# A nanobody against a bacterial CPCC domain protein

The starting design is a nanobody modelled against a short helix and the adjoining loop of a bacterial cysteine-rich CPCC domain-containing protein. All structures and effects described here come from prediction rather than measurement, and real binding may differ.

Target: MTTPADCPDYPCRVCGYDLEEPPWGPDDASPSYLICDCCGAEAGLDDLDRAAATHYRDKWLADGASWFDPRARPPDWDVQAQLACVPPGFRAL

Starting binder: QVQLVESGGGLVQAGGSLRLSCAASGFTSEIKGMYWYRQAPGKEREWVAAIYVPIGLIEYADSVKGRFTISRDNAKNTVYLQMNSLKPEDTAVYYCYVISDDEYWGQGTQVTVSA

Backbone model:
């Protein structure tokens, strides 16, 4: 079980996965076009705002939360715990 | 042809309850996601609740957690939204939204909560 205190420094705006580098640069304003290994969302295309990120996330979860790179998936992966790490401005509030 | 038909809306006093239904018909592909959205006058359409079928996950907007419950009846291809402790802020047109082979929207049902 994870809490917000266990969240990565560079979470994917869609799924909360640790991207290990800032998807929108150090100023959060310059898209990297990094593709998330978990949900497959591209920074600068699929995650422009809350509505875009929510739409992509809805489809990704409805399709079974499949990993874009299955080799990156940890053995005891918890999608609900990871989703808790989505930045607050990109959650479907 | 695919159809989503919402029902159960109406006028209710604050603190009251309503149950919305969305009957889904004409789907030839597996339903993967079932959702409720709402739109108040002059505002953008807002996500309310979701069922993500393949992973068995149910999620709610913070504004409705503890008050609203989404559920489904697989035998009838129907999704429900039980709305309790209603507030005037819940006044909106409520839309059923379904993901299968494509994305589908219902026509909406009006919910009005009077003070």
């Amino acid at each position: 079980m994870t809490t917000p205190a266990d969240c990565p420094d560079y979470p994917c705006r869609v799924c909360g996965y640790d991207l290990e580098e800032p998807p929108w640069g150090p100023d959060d304003a310059s898209p990297s076009y990094l593709i998330c290994d978990c949900c497959g969302a591209e920074a600068g295309l699929d995650d422009l705002d809350r509505a875009a990120a929510t739409h992509y996330r809805d489809k990704w979860l409805a399709d079974g939360a499949s990993w874009f790179d299955p080799r990156a998936r940890p053995p005891d992966w918890d999608v609900q715990a990871q989703l808790a790490c989505v930045p607050p401005g990109f959650r479907a509030l | 042809q695919v159809q989503l038909v919402e029902s159960g809306g109406g006028l209710v006093q604050a603190g009251g309850s309503l149950r919305l239904s969305c009957a889904a018909s004409g789907f030839t592909s597996e339903i993967k996601g079932m959702y409720w959205y709402r739109q108040a006058p002059g505002k953008e359409r807002e996500w309310v609740a979701a069922i993500y079928v393949p992973i068995g996950l149910i999620e709610y907007a913070d504004s409705v957690k503890g008050r609203f419950t989404i559920s489904r009846d697989n035998a009838k291809n129907t999704v429900y939204l039980q709305m309790n402790s209603l507030k005037p802020e819940d006044t909106a047109v409520y839309y059923c939204y379904v993901i299968s082979d494509d994305e589908y929207w219902g026509q909406g049902t009006q919910v009005t909560v009077s003070a």

Numbering runs sequentially along each chain, without an antibody scheme.

Binder Y35, Y37 and Y52 hydrogen-bond to target D58, with Y35 reaching its backbone. Binder I99 lies along the same helix, while P54 and I55 cover the turn into the loop. At the edges, binder K32 pairs with target D63, and binder E103 with target K59. Each mutant is built on the best design so far, called the template, and compared with it.

## CDR2 and the end of the target helix

I55P is predicted to bind far more loosely than the template. In CDR2, the isoleucine packs against target L61, G64 and A65; with proline, the model cannot place the binder confidently. Proline has less reach and restricts the backbone, so it probably spoils this nonpolar fit.

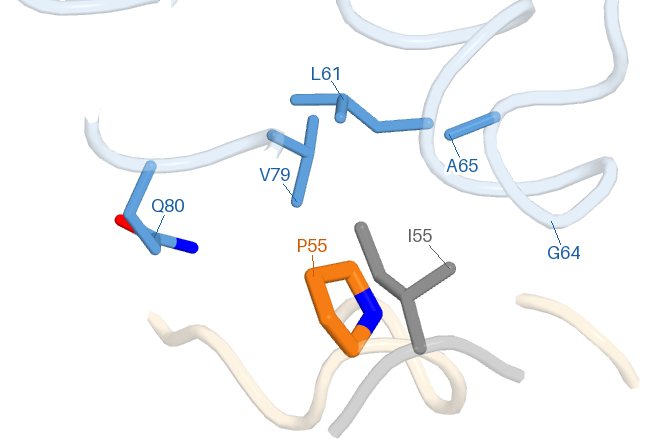
Binder I55P near target L61, G64 and A65, with the old side chain gray, the new one orange and target residues blue. These views use one predicted model apiece and draw its polar contacts as dashes; the discussion ignores those that don't recur across predictions.

In this binder, Y35R+I55P reduces predicted binding. The CDR1 tyrosine that touches target D58 gives way to arginine, and the docking is again uncertain. Arginine could pair with aspartate, but the proline, damaging by itself, obscures its contribution.

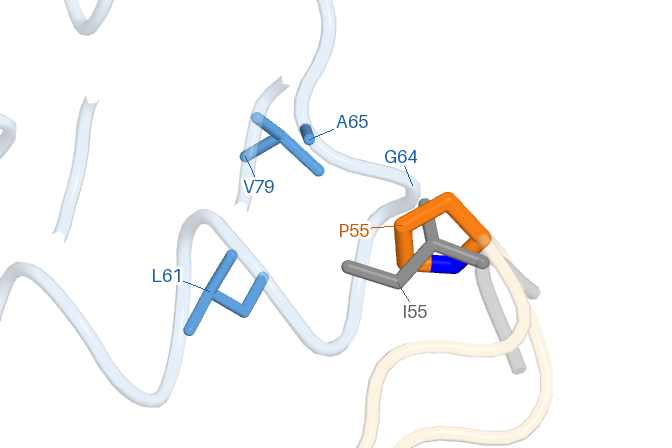
The I55P site beside target L61, G64 and A65.

The computed affinity of Y52H+Y97T comes out behind the template's. Binder Y52 hydrogen-bonds to target D58 and packs on D58 and L61, whereas Y97 in CDR3 only grazes target H55 and D58. No reliable pose emerges. Histidine may be too short to replace Y52, though either mutation could be responsible.

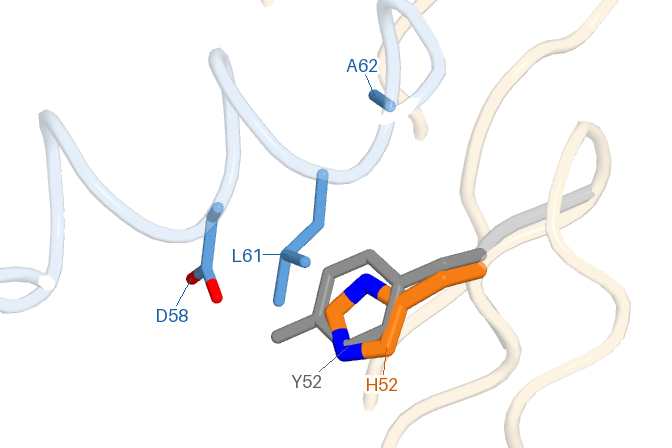
Binder Y52H beside target D58, L61 and A62.

Y52N seems to hurt binding in the model, and leaves the binder's position unsettled. Asparagine can donate a hydrogen bond, but it has neither tyrosine's reach toward target D58 nor a ring to lay against target L61. Polarity alone appears insufficient.

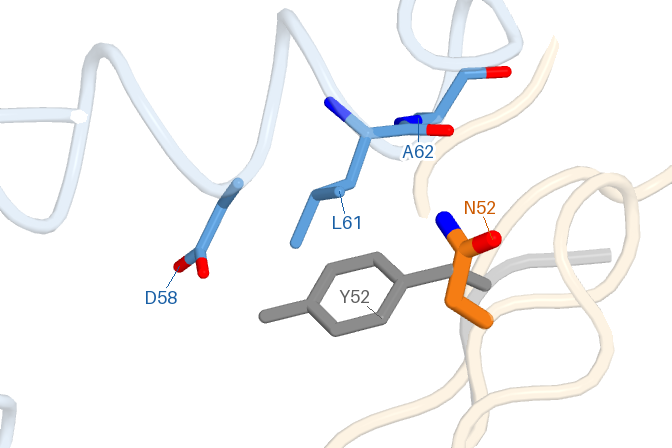
Binder Y52N with target D58, L61 and A62.

P54E is expected to bind about as tightly as the template, which is retained. The CDR2 proline packs on target A62 and G64, while glutamate touches only G64. Tolerance of a charged, flexible replacement suggests that this position is partly exposed to solvent.

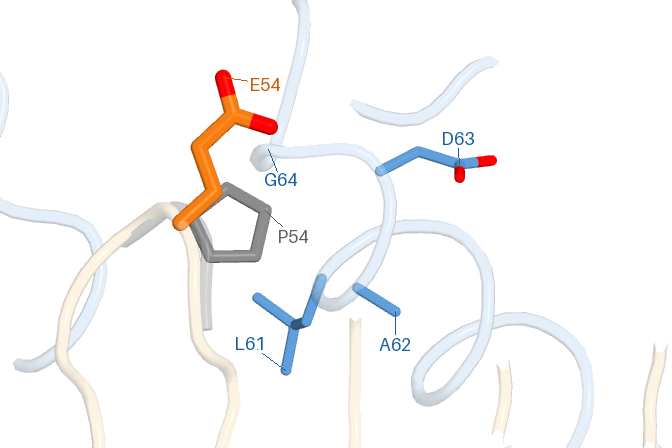
Binder P54E next to target A62, D63 and G64.

## The helix face and its flanks

G33E+I99Y sharply reduces predicted binding. Binder G33 in CDR1 just brushes target A62, and I99 in CDR3 rests on target D58, K59 and A62. The mutant has no dependable pose. Both replacements add bulk near the helix, so crowding is plausible, as is repulsion between glutamate and the target's aspartates.

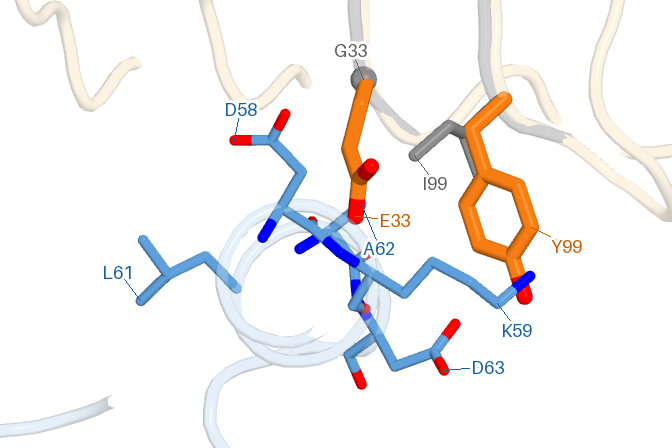
G33E+I99Y laid onto the template's pose, near target D58, K59, A62 and D63.

The modelled affinity of K32R+L57G falls far behind, and the docking becomes doubtful. Binder K32 in CDR1 packs on target A62 and forms a salt bridge with D63; binder L57 in CDR2 packs on target Q80. Arginine keeps the charge but changes its geometry, while glycine removes a side chain and loosens the backbone. Their effects cannot be separated.

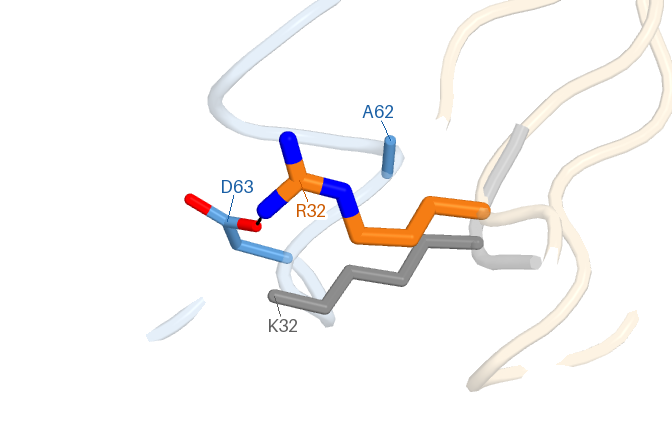
Binder K32R beside target A62 and D63.

Y35H+L57R looks very harmful to predicted binding. Histidine shortens the side chain that reaches target D58, and arginine puts a long, charged group where leucine meets target Q80. Either could disturb the fit, but the model offers no trustworthy arrangement to inspect.

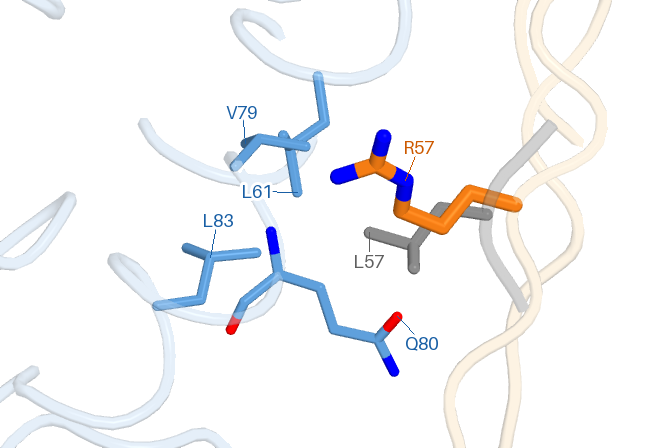
Binder L57R laid onto the template's pose, near target L61, Q80 and L83.

I55V+Y97D likely binds more loosely, according to a prediction that settles on no firm pose. Valine offers less surface than isoleucine to target L61, G64 and A65. Aspartate at binder position 97 brings negative charge near target D58, so lost packing and repulsion are both candidate causes.

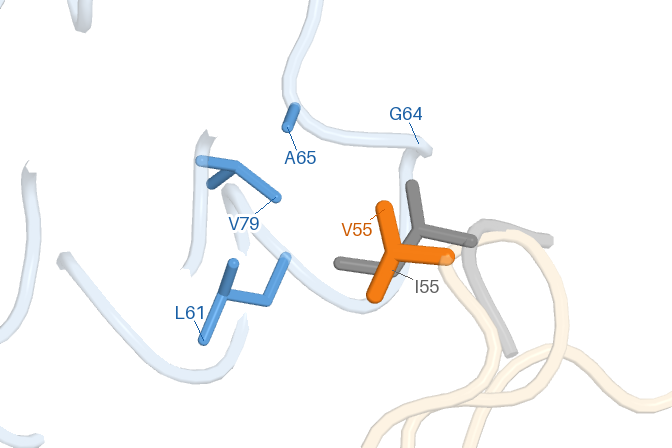
Binder I55V near target L61, G64 and A65.

Y52M greatly reduces computed binding, and the binder is not placed with confidence. Methionine is hydrophobic, but it lacks a flat ring and cannot donate a hydrogen bond to target D58. Together with Y52N, this suggests that the site needs tyrosine's combination of shape and polar tip.

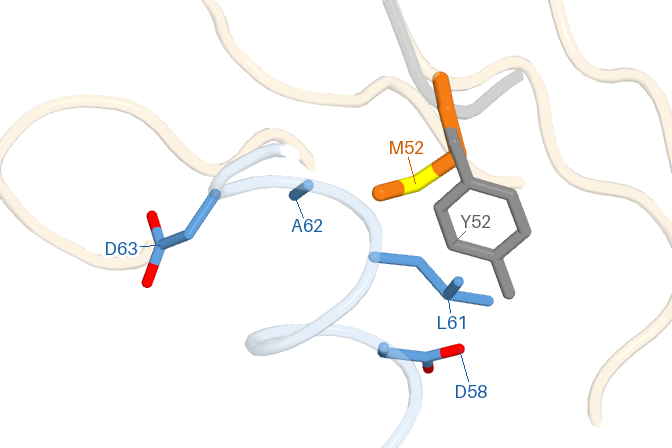
Binder Y52M laid onto the template's pose, beside target D58, L61 and A62.

The predicted affinity of K32R+Y52V trails the template's, again without a clear pose. Valine gives up the ring and hydroxyl that engage target L61 and D58, while arginine alters the partner of target D63. The loss fits the other Y52 mutants, but K32R may contribute.

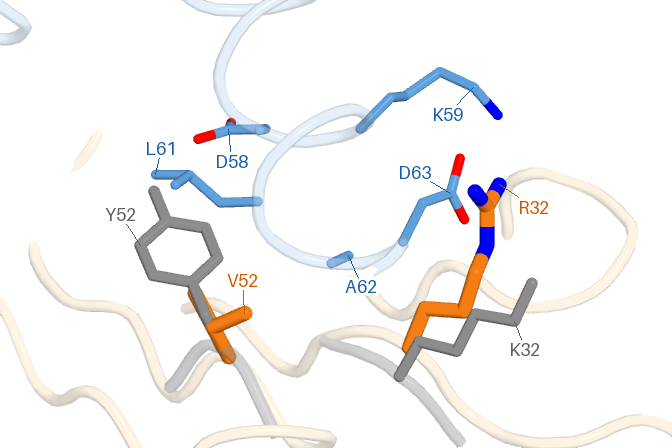
K32R+Y52V laid onto the template's pose, near target D58, L61, A62 and D63.

K32Q+L57D seems to hurt modelled binding badly. Glutamine cannot keep the salt bridge to target D63, and aspartate replaces the nonpolar surface against target Q80 with a charge. The pose is unresolved, and either change could explain the drop. The starting design remains the template.

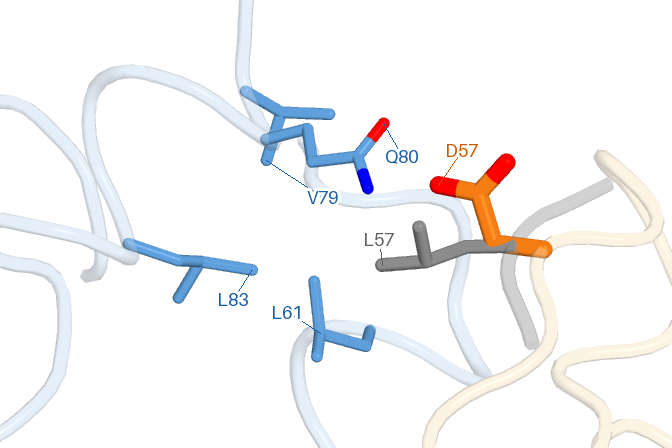
Binder L57D laid onto the template's pose, near target L61, Q80 and L83.

## Around target D58 and the CDR2 rim

Y35F is predicted to bind far more tightly and becomes the template. Phenylalanine keeps the packing on target D58 but loses the hydrogen bond to its backbone. The contacts alone do not explain so large a gain. Perhaps the hydroxyl costs more to bury than its bond repays, or holds the binder at an awkward distance.

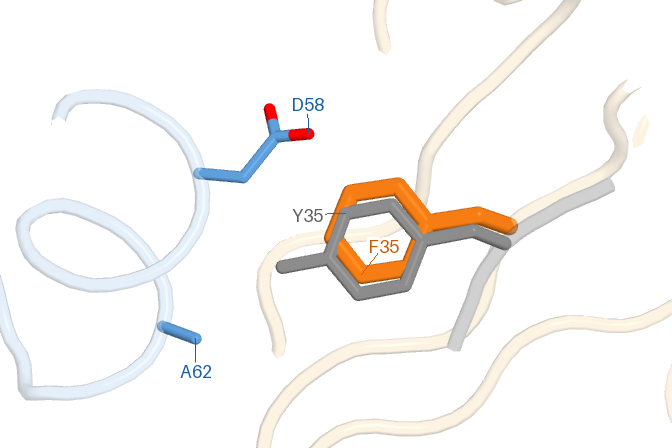
Binder Y35F beside target D58 and A62.

P54I+E59M boosts predicted binding, and both mutations are carried forward. Binder position 54 now packs on target D63 and G64 instead of A62 and G64, while binder Y52 picks up A62. Also in CDR2, E59 scarcely reaches target Q80, whereas methionine packs on target L83. Added hydrophobic contact at the rim may help, though neither mutation is tested alone.

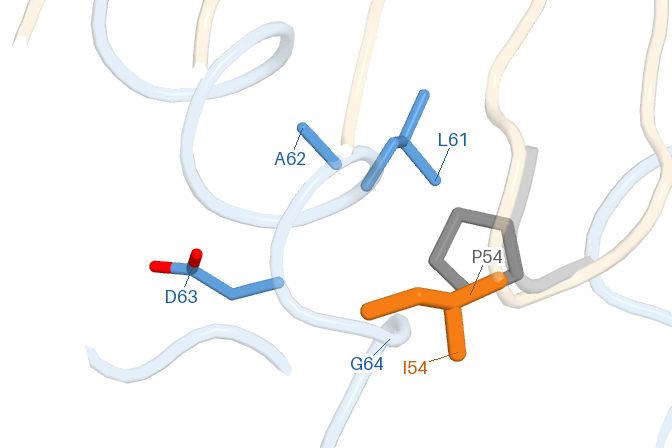
Binder P54I next to target A62, D63 and G64.

The expected affinity of F35K+Y97W comes out ahead, making it the new template. Lysine replaces ring packing on target D58 with a salt bridge, and tryptophan packs on D58 where tyrosine hardly touches it.

The neighbours adjust too. Binder framework residues Y37 and W47 lose the hydrogen bonds they make to D58 in the preceding template, and W47 leaves target T54. Both now pack on target L93, while binder L57 gains target L61. Charge pairing may drive the gain, but the credit belongs to the pair.

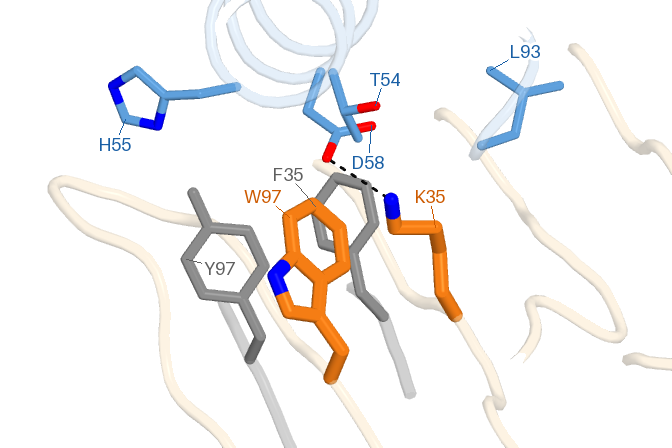
F35K+Y97W with target T54, H55, D58 and L93.

I58V+W97M seems neutral for predicted binding, so the template stays. Binder position 58 in CDR2 only skims target Q80 with either side chain. Methionine at 97 gives up most of tryptophan's contact with target D58, suggesting that this packing is not essential.

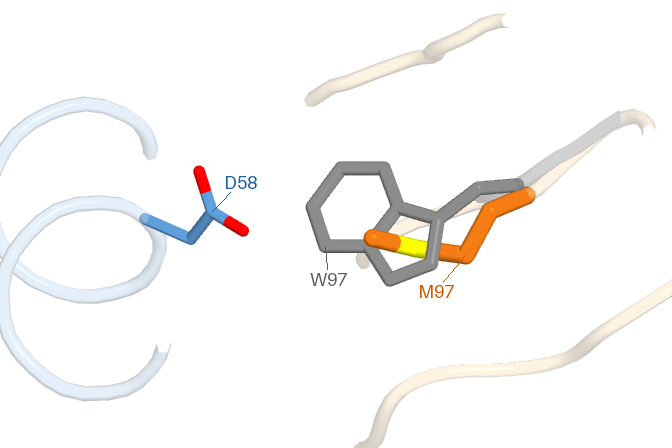
Binder W97M beside target D58.

## The assembled interface

The best design carries Y35K+P54I+E59M+Y97W. It has a confidently modelled interface and is predicted to bind far better than the starting design.

Final binder: QVQLVESGGGLVQAGGSLRLSCAASGFTSEIKGMKWYRQAPGKEREWVAAIYVIIGLIMYADSVKGRFTISRDNAKNTVYLQMNSLKPEDTAVYYCWVISDDEYWGQGTQVTVSA

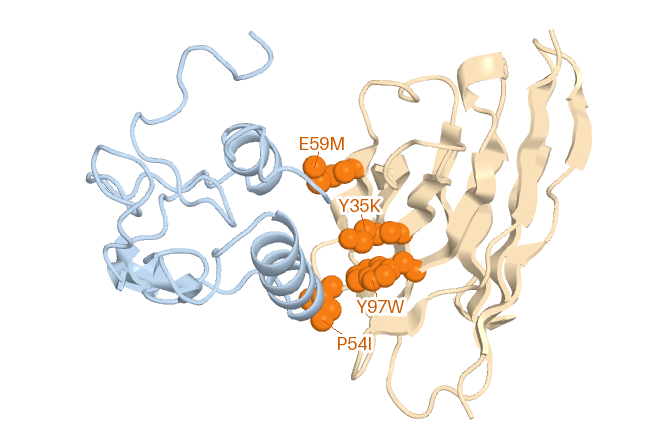
The final complex, with the target pale blue, the binder pale orange and side chains that differ from the start as orange spheres.

## What the target asks of a binder

The predictions favor an interface centred on target D58. Binder position 52 needs tyrosine, whose hydroxyl reaches the aspartate while its ring covers target L61 and A62. At position 35, phenylalanine is much preferred to tyrosine, and lysine does better still when introduced with W97. Position 97 also accepts methionine, at least alongside I58V.

Around this centre, the model favors nonpolar packing: binder I54 and I55 on the loop at target G64, L57 on target L61 and Q80, I99 on target A62, and Y37 and W47 on target L93. Binder M59 belongs to a favorable pair, although its contact with target L83 is not evident in the final model. At the edges, binder K32 retains its salt bridge to target D63, and binder E103 hydrogen-bonds to target H55 while lying close to the like charge of D58.

The clearest changes to avoid are replacing binder Y52 and putting proline at 55. Paired mutants also argue, less directly, against altering K32, enlarging G33 and I99, placing glycine or a charge at 57, or bringing an acid to position 97.